Tuning a nanobody against pyridoxamine 5'-phosphate oxidase

The target is a protein annotated as pyridoxamine 5'-phosphate oxidase. The site on it combines aromatic and charged loop residues with neighbouring strands and the N-terminal region.

Target sequence: MMRDAEKTIGNLIDKQGVSYIASISEDGFPNIKAMLPPRKRIGIKEFYFTTNTSSMRAAQYRKNPNASIYFCDKRFFRGVMLVGSMEVLEDSENKEMIWREGDTMYYPLGVTDPDYCVLKFVATSGRYYSNFKSETFEIN

Starting nanobody: QVQLVESGGGLVQAGGSLRLSCAASGSTSGILVMGWYRQAPGKQRELVAAINSAGEIDYADSVKGRFTLSRDNAKNTVYLQMNSLKPEDTAVYYCNVLALREYWGQGTQVTVSS

The predicted pose of the binder on its target:
């Protein structure tokens, strides 16, 4: 059983202003990118992000969905890595689900902007870092 | 080396209040975070509240607005004021201090009767 409750991890995630996502390049090297926070999460299992359809990250996830995401709270020396898969979604239902009014600053054609897509991350495991210790856990 | 002295637990009726304290002594100049965790029977240990060296405080959502963490820097002591207590707050409460390593108190029982 995990040292800290999943609610503690979820609260940590909700308080971070930056997410880090990892993808695999064609040459097999990990790439890491700082991102805005998830637009939506379901527990610590599913996470939804906005990104550009034309981005290198979207192209990489289409070729290799293996992914991790990381959230860091350096103020309290805590962090969590989640491991799973990333799906690039371009359908209107998912795009509408996480669209926010101010997003036209990034996507001038609105919610149907062809360069707007959704990354859906589904976690299967993670590693929680707290107080200079860590613990691996499964997510069903 | 850090030593922790906890006090303030006990039995209280629902709606009541308790104040926990945790005094740290020894090599205290390197303390980074002080706070409280709790563990109810059959449950995982969960963060209740923590305060860092900058004075920022992190509360569990379940206690926000009812519990207040404060610190007396001169005494290296943190206080957890627990108001509007509910039976679901029943747990062993552990002082937790992060310095070069993690330190835990022995725990103090808080029991909230209905």
């Amino acid at each position: 059983m995990m040292r800290d409750a999943e609610k503690t991890i979820g609260n940590l995630i909700d308080k971070q202003g930056v997410s880090y996502i990892a993808s695999i390049s064609e040459d097999g090297f990990p790439n890491i990118k700082a991102m805005l926070p998830p637009r939506k999460r379901i527990g610590i299992k599913e996470f939804y992000f906005t990104t550009n359809t034309s981005s290198m990250r979207a192209a990489q996830y289409r070729k290799n969905p293996n992914a991790s995401i990381y959230f860091c709270d350096k103020r309290f020396f805590r962090g969590v890595m989640l491991v799973g898969s990333m799906e690039v979604l371009e359908d209107s239902e998912n795009k509408e689900m996480i669209w926010r009014e101010g997003d036209t600053m990034y996507y001038p054609l609105g919610v149907t902007d062809p360069d707007y897509c959704v990354l859906k991350f589904v976690a299967t495991s993670g590693r929680y870092y707290s107080n200079f210790k860590s613990e691996t856990f499964e997510i069903n | 080396q850090v030593q922790l002295v906890e006090s303030g637990g006990g039995l209280v009726q629902a709606g009541g209040s308790l104040r926990l304290s945790c005094a740290a002594s020894g090599s205290t100049s390197g303390i980074l975070v002080m706070g409280w965790y709790r563990q109810a029977p059959g449950k995982q240990r969960e963060l209740v509240a923590a305060i860092n060296s900058a004075g920022e405080i992190d509360y569990a959502d379940s206690v926000k607005g009812r519990f207040t963490l404060s610190r007396d820097n001169a005494k290296n002591t943190v206080y957890l004021q627990m108001n509007s207590l509910k039976p679901e707050d029943t747990a062993v409460y552990y002082c937790n201090v992060l310095a070069l390593r993690e330190y835990w108190g022995q725990g103090t029982q808080v029991t909230v009767s209905s």

All structures and binding changes here come from computation, and none has been measured. Residues are numbered sequentially along each chain, not by an antibody scheme. Each mutant is built on the running best and compared with it.

The first mutant has asparagine in place of Leu32 and glutamine in place of Glu102, and is predicted to diminish binding. In the starting nanobody, CDR1's Leu32 rests against target Phe77 and Phe132, while CDR3's Glu102 hydrogen-bonds to target Asn131 and forms a salt bridge with Lys133. The substitutions remove a hydrophobic side chain and a charge, but the mutant cannot be placed reliably on the target, and either could be responsible.

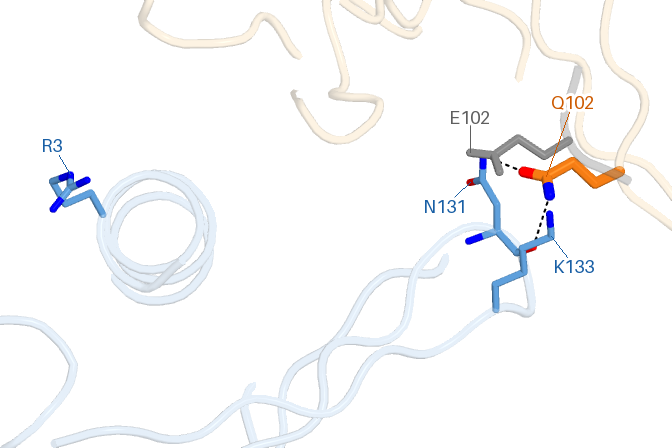
Glutamine in place of Glu102 near target Arg3, Asn131 and Lys133, with the old side chain gray, the new one orange and target residues blue. Throughout, dashed lines are the polar contacts of just the one model drawn; the text counts only contacts that most of the models share.

With isoleucine in place of Asn52, predicted binding diminishes sharply. This CDR2 asparagine hydrogen-bonds to the backbone of target Arg75 and lies against Phe76. The mutant has no dependable binding mode, plausibly because isoleucine's branched hydrocarbon cannot supply that bond.

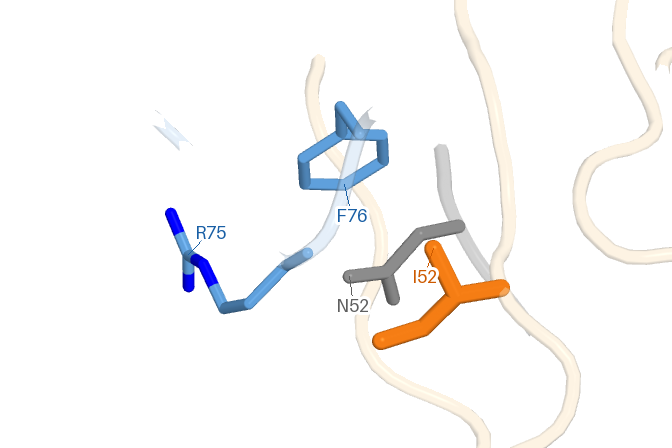
Isoleucine in place of Asn52, with target Arg75 and Phe76.

Arginine in place of Asn52, together with serine in place of Ala99, is also predicted to diminish binding greatly. CDR3's Ala99 only grazes target Phe132. Arginine can donate hydrogen bonds, but it is much longer than asparagine and brings positive charge toward target Arg75. That may be a poor fit, though no trustworthy pose emerges and the serine's share is unknown.

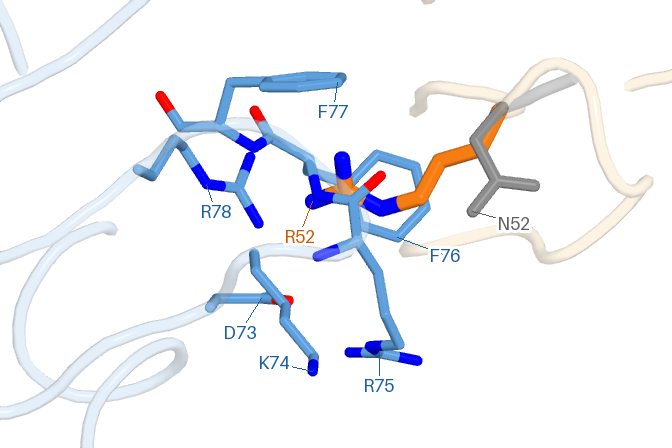
Arginine in place of Asn52, laid onto the earlier design's pose, with target residues Asp73 through Arg78.

A large predicted drop in binding follows from tyrosine in place of Asn52 and threonine in place of Tyr59. Both sit in CDR2, where Tyr59 makes no consistent target contact. The placement is again uncertain and the effects cannot be separated, but the replacements at 52 together suggest a spot suited to a compact polar side chain.

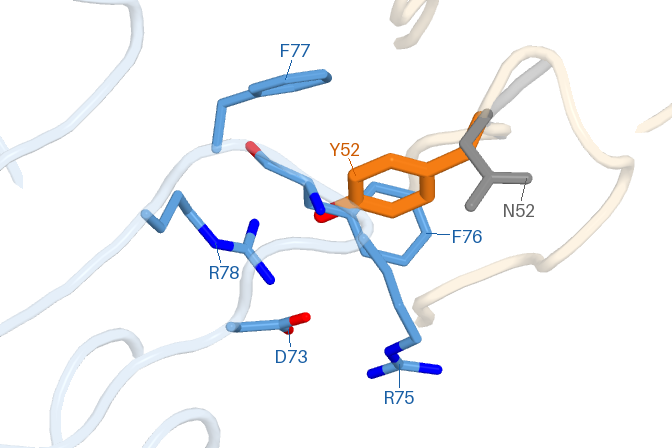
Tyrosine in place of Asn52, laid onto the earlier design's pose, with target Asp73, Arg75, Phe76, Phe77 and Arg78.

Proline in place of Ile51, paired with isoleucine in place of Glu102, is predicted to diminish binding severely. Ile51 hardly reaches target Phe76, but proline could distort the CDR2 backbone right beside Asn52. Isoleucine cannot keep the glutamate's polar contacts with target Asn131 and Lys133. Without a credible pose, the cause stays open.

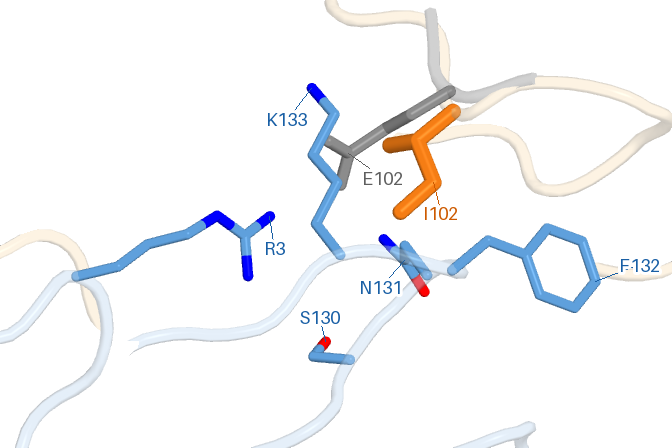
Isoleucine in place of Glu102, laid onto the earlier design's pose, with target Arg3 and Ser130 through Lys133.

Tyrosine in place of Val33 diminishes predicted binding by a wide margin. This CDR1 valine nestles against target Phe76 and Phe77. The mutant finds no convincing position, and a likely reading is that the bulky ring does not fit a space that valine fills.

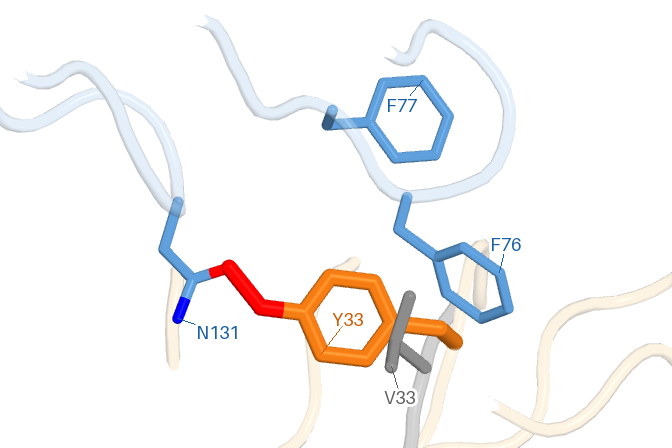
Tyrosine in place of Val33, with target Phe76, Phe77 and Asn131.

Asparagine in place of Leu98 is predicted to diminish binding. From CDR3, the leucine touches target Phe77, Asn131 and Phe132. The new contacts cannot be read reliably, but a polar amide probably covers the aromatic rings less well than leucine does.

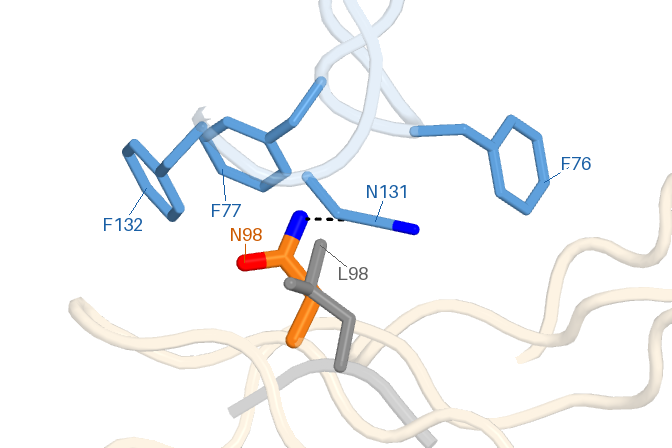
Asparagine in place of Leu98, with target Phe76, Phe77, Asn131 and Phe132.

Aspartate in place of Leu100 is predicted to boost binding. Old and new side chains alike only brush target Phe132 from the edge of CDR3. Elsewhere, nanobody Leu32 loses touch with Phe132, and nanobody Gln44 with target Met1, so the contacts do not explain the gain. This mutant becomes the running best, and Asp100 is carried forward.

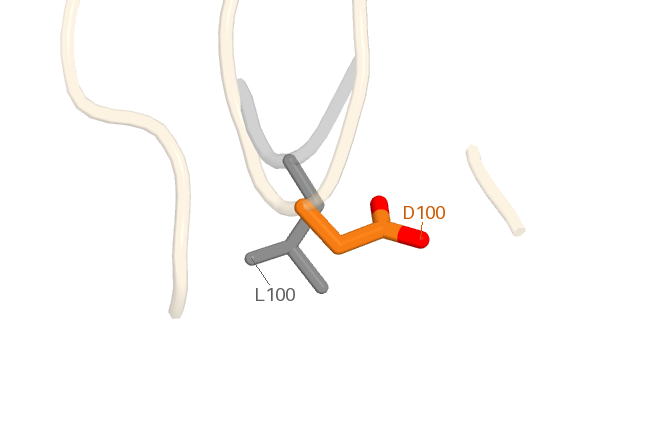
Aspartate in place of Leu100, with no target residue close enough to be drawn.

Glutamate in place of Leu32 diminishes predicted binding. It still lies against target Phe77, as the leucine does, and framework Asp61 gains a hydrogen bond to target Asn11. The cost may come from holding a negative charge against a nonpolar ring.

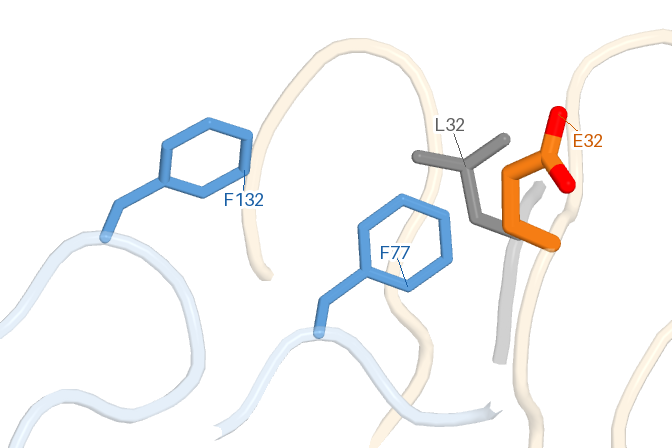
Glutamate in place of Leu32, with target Phe77 and Phe132.

Combining valine in place of Leu32 with isoleucine in place of Glu102 is predicted to diminish binding. Valine has less reach toward target Phe77, and isoleucine offers no polar group to Asn131 or Lys133. The pose is too uncertain to show which difference matters.

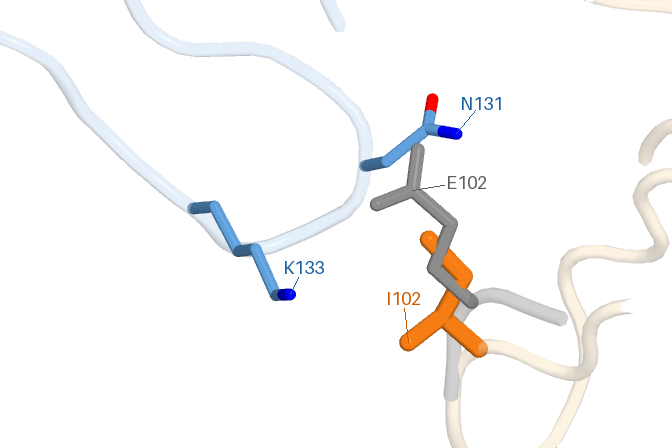
Isoleucine in place of Glu102, with target Asn131 and Lys133.

Serine in place of Ile57 leaves predicted binding essentially unchanged. The CDR2 isoleucine skims target Phe76, and serine comes only faintly into contact with Arg75 and Phe76. Such a peripheral position seems not to need a large hydrophobic group. The running best keeps its isoleucine.

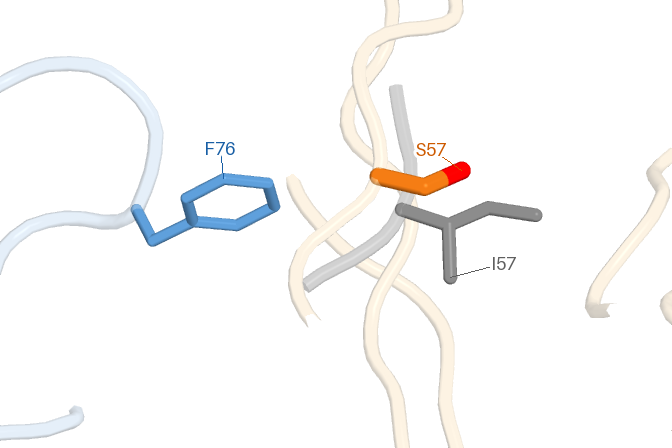
Serine in place of Ile57, with target Phe76.

Histidine in place of Leu32 makes little difference to predicted binding. It preserves the contact with target Phe77, and nanobody Gln44 regains its contact with target Met1. A largely neutral ring may suit Phe77 about as well as leucine, and better than glutamate. The substitution is not carried forward.

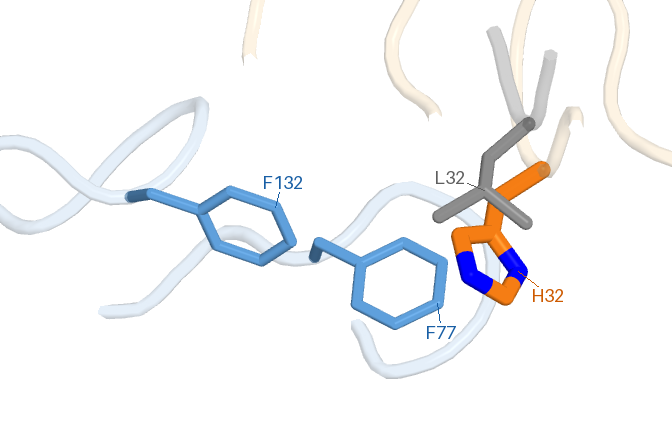
Histidine in place of Leu32, with target Phe77 and Phe132.

Threonine in place of Asp58 plus glycine in place of Leu98 is predicted to diminish binding heavily. CDR2's Asp58 lies close to the like-charged target Asp73, but it forms salt bridges with Lys15 and Arg78 and touches Phe76. Threonine lacks that charge, and glycine removes the side chain covering target Phe77, Asn131 and Phe132. No reliable pose remains, and either loss could contribute.

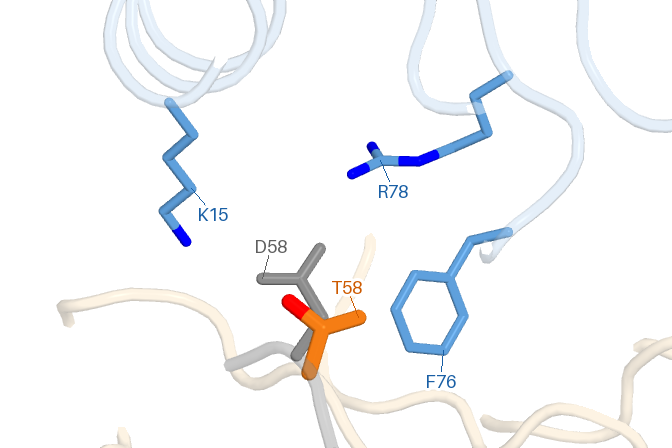
Threonine in place of Asp58, with target Lys15, Phe76 and Arg78.

Valine in place of Ile57 and proline in place of Glu102 together bring a large predicted boost in binding. Valine, like isoleucine, only skims target Phe76. Proline stays against target Asn131 but gives up the hydrogen bond to it and the salt bridge with Lys133, and nanobody Glu56 loses its salt bridge with target Arg75. The gains appear in the framework: Gln44 meets target Ala5, while Arg45 forms a salt bridge with target Asp4 and a backbone-to-backbone hydrogen bond with Ala5. Proline's rigidity might help the nanobody settle against the N-terminus, but neither substitution is tested alone. Both enter the new running best, which shows that the glutamate's polar contacts are dispensable in this setting.

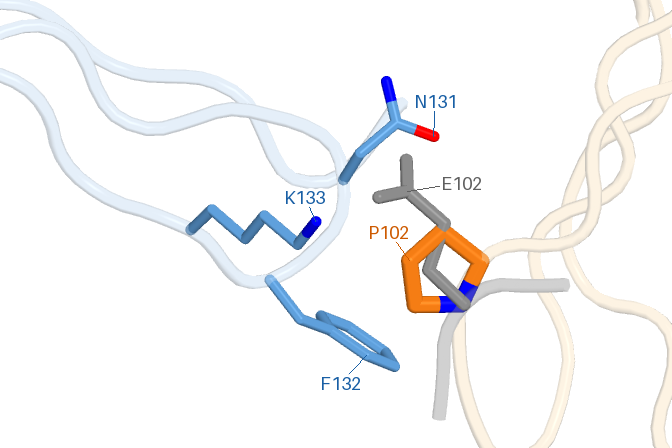
Proline in place of Glu102, with target Asn131, Phe132 and Lys133.

With asparagine in place of Leu32 and serine in place of Asp58, binding is predicted to diminish steeply. Asparagine still touches target Phe77. Serine keeps the Phe76 contact and hydrogen-bonds to target Arg78, but the salt bridges with Lys15 and Arg78 are gone. The nanobody shifts, so that its Glu56 pairs with target Arg75 again and its Pro102 reaches Phe132, while Gln44 and Arg45 lose their hold on target Asp4 and Ala5. The charge at 58 may help anchor the pose, though the change at 32 could share the blame.

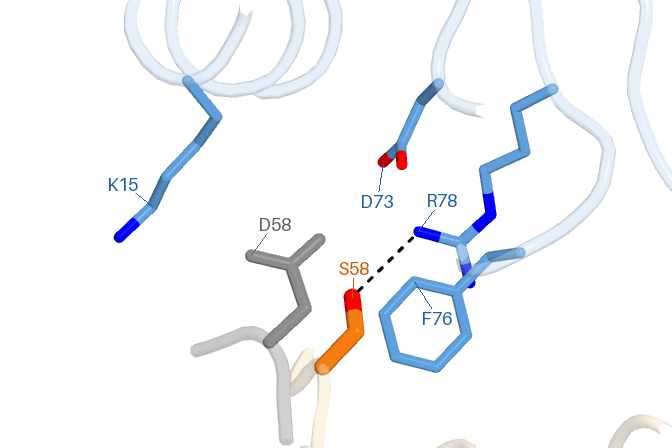
Serine in place of Asp58, with target Lys15, Asp73, Phe76 and Arg78.

The best design overall has valine in place of Ile57, aspartate in place of Leu100 and proline in place of Glu102. It is predicted to bind far better than the starting nanobody, with moderate confidence in the modelled interface.

Final nanobody: QVQLVESGGGLVQAGGSLRLSCAASGSTSGILVMGWYRQAPGKQRELVAAINSAGEVDYADSVKGRFTLSRDNAKNTVYLQMNSLKPEDTAVYYCNVLADRPYWGQGTQVTVSS

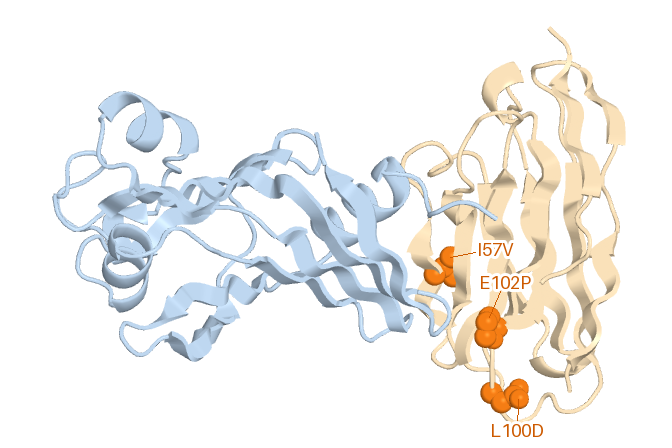
The whole final complex, with the target pale blue, the nanobody pale orange and the side chains that differ from the start as orange spheres.

Against this target, the predictions favor a snug, mostly hydrophobic cover for Phe76, Phe77 and Phe132: a small valine at nanobody position 33, leucine at 98, and leucine or histidine at 32. They favor asparagine at 52 for the backbone of target Arg75 and, on the evidence of paired substitutions, aspartate at 58 for Lys15 and Arg78. In the final model, nanobody Tyr37 and Asn96 hydrogen-bond to target Asn131, and Gln44 and Arg45 engage the target's N-terminus, though none of these positions is varied. There is more freedom at the rim, where aspartate at 100 and the pairing of valine at 57 with proline at 102 are favored. The choices to avoid, by these predictions, are a bulky ring at 33, a negative charge at 32, a polar amide at 98, hydrophobic or larger side chains at 52, and probably the loss of the charge at 58.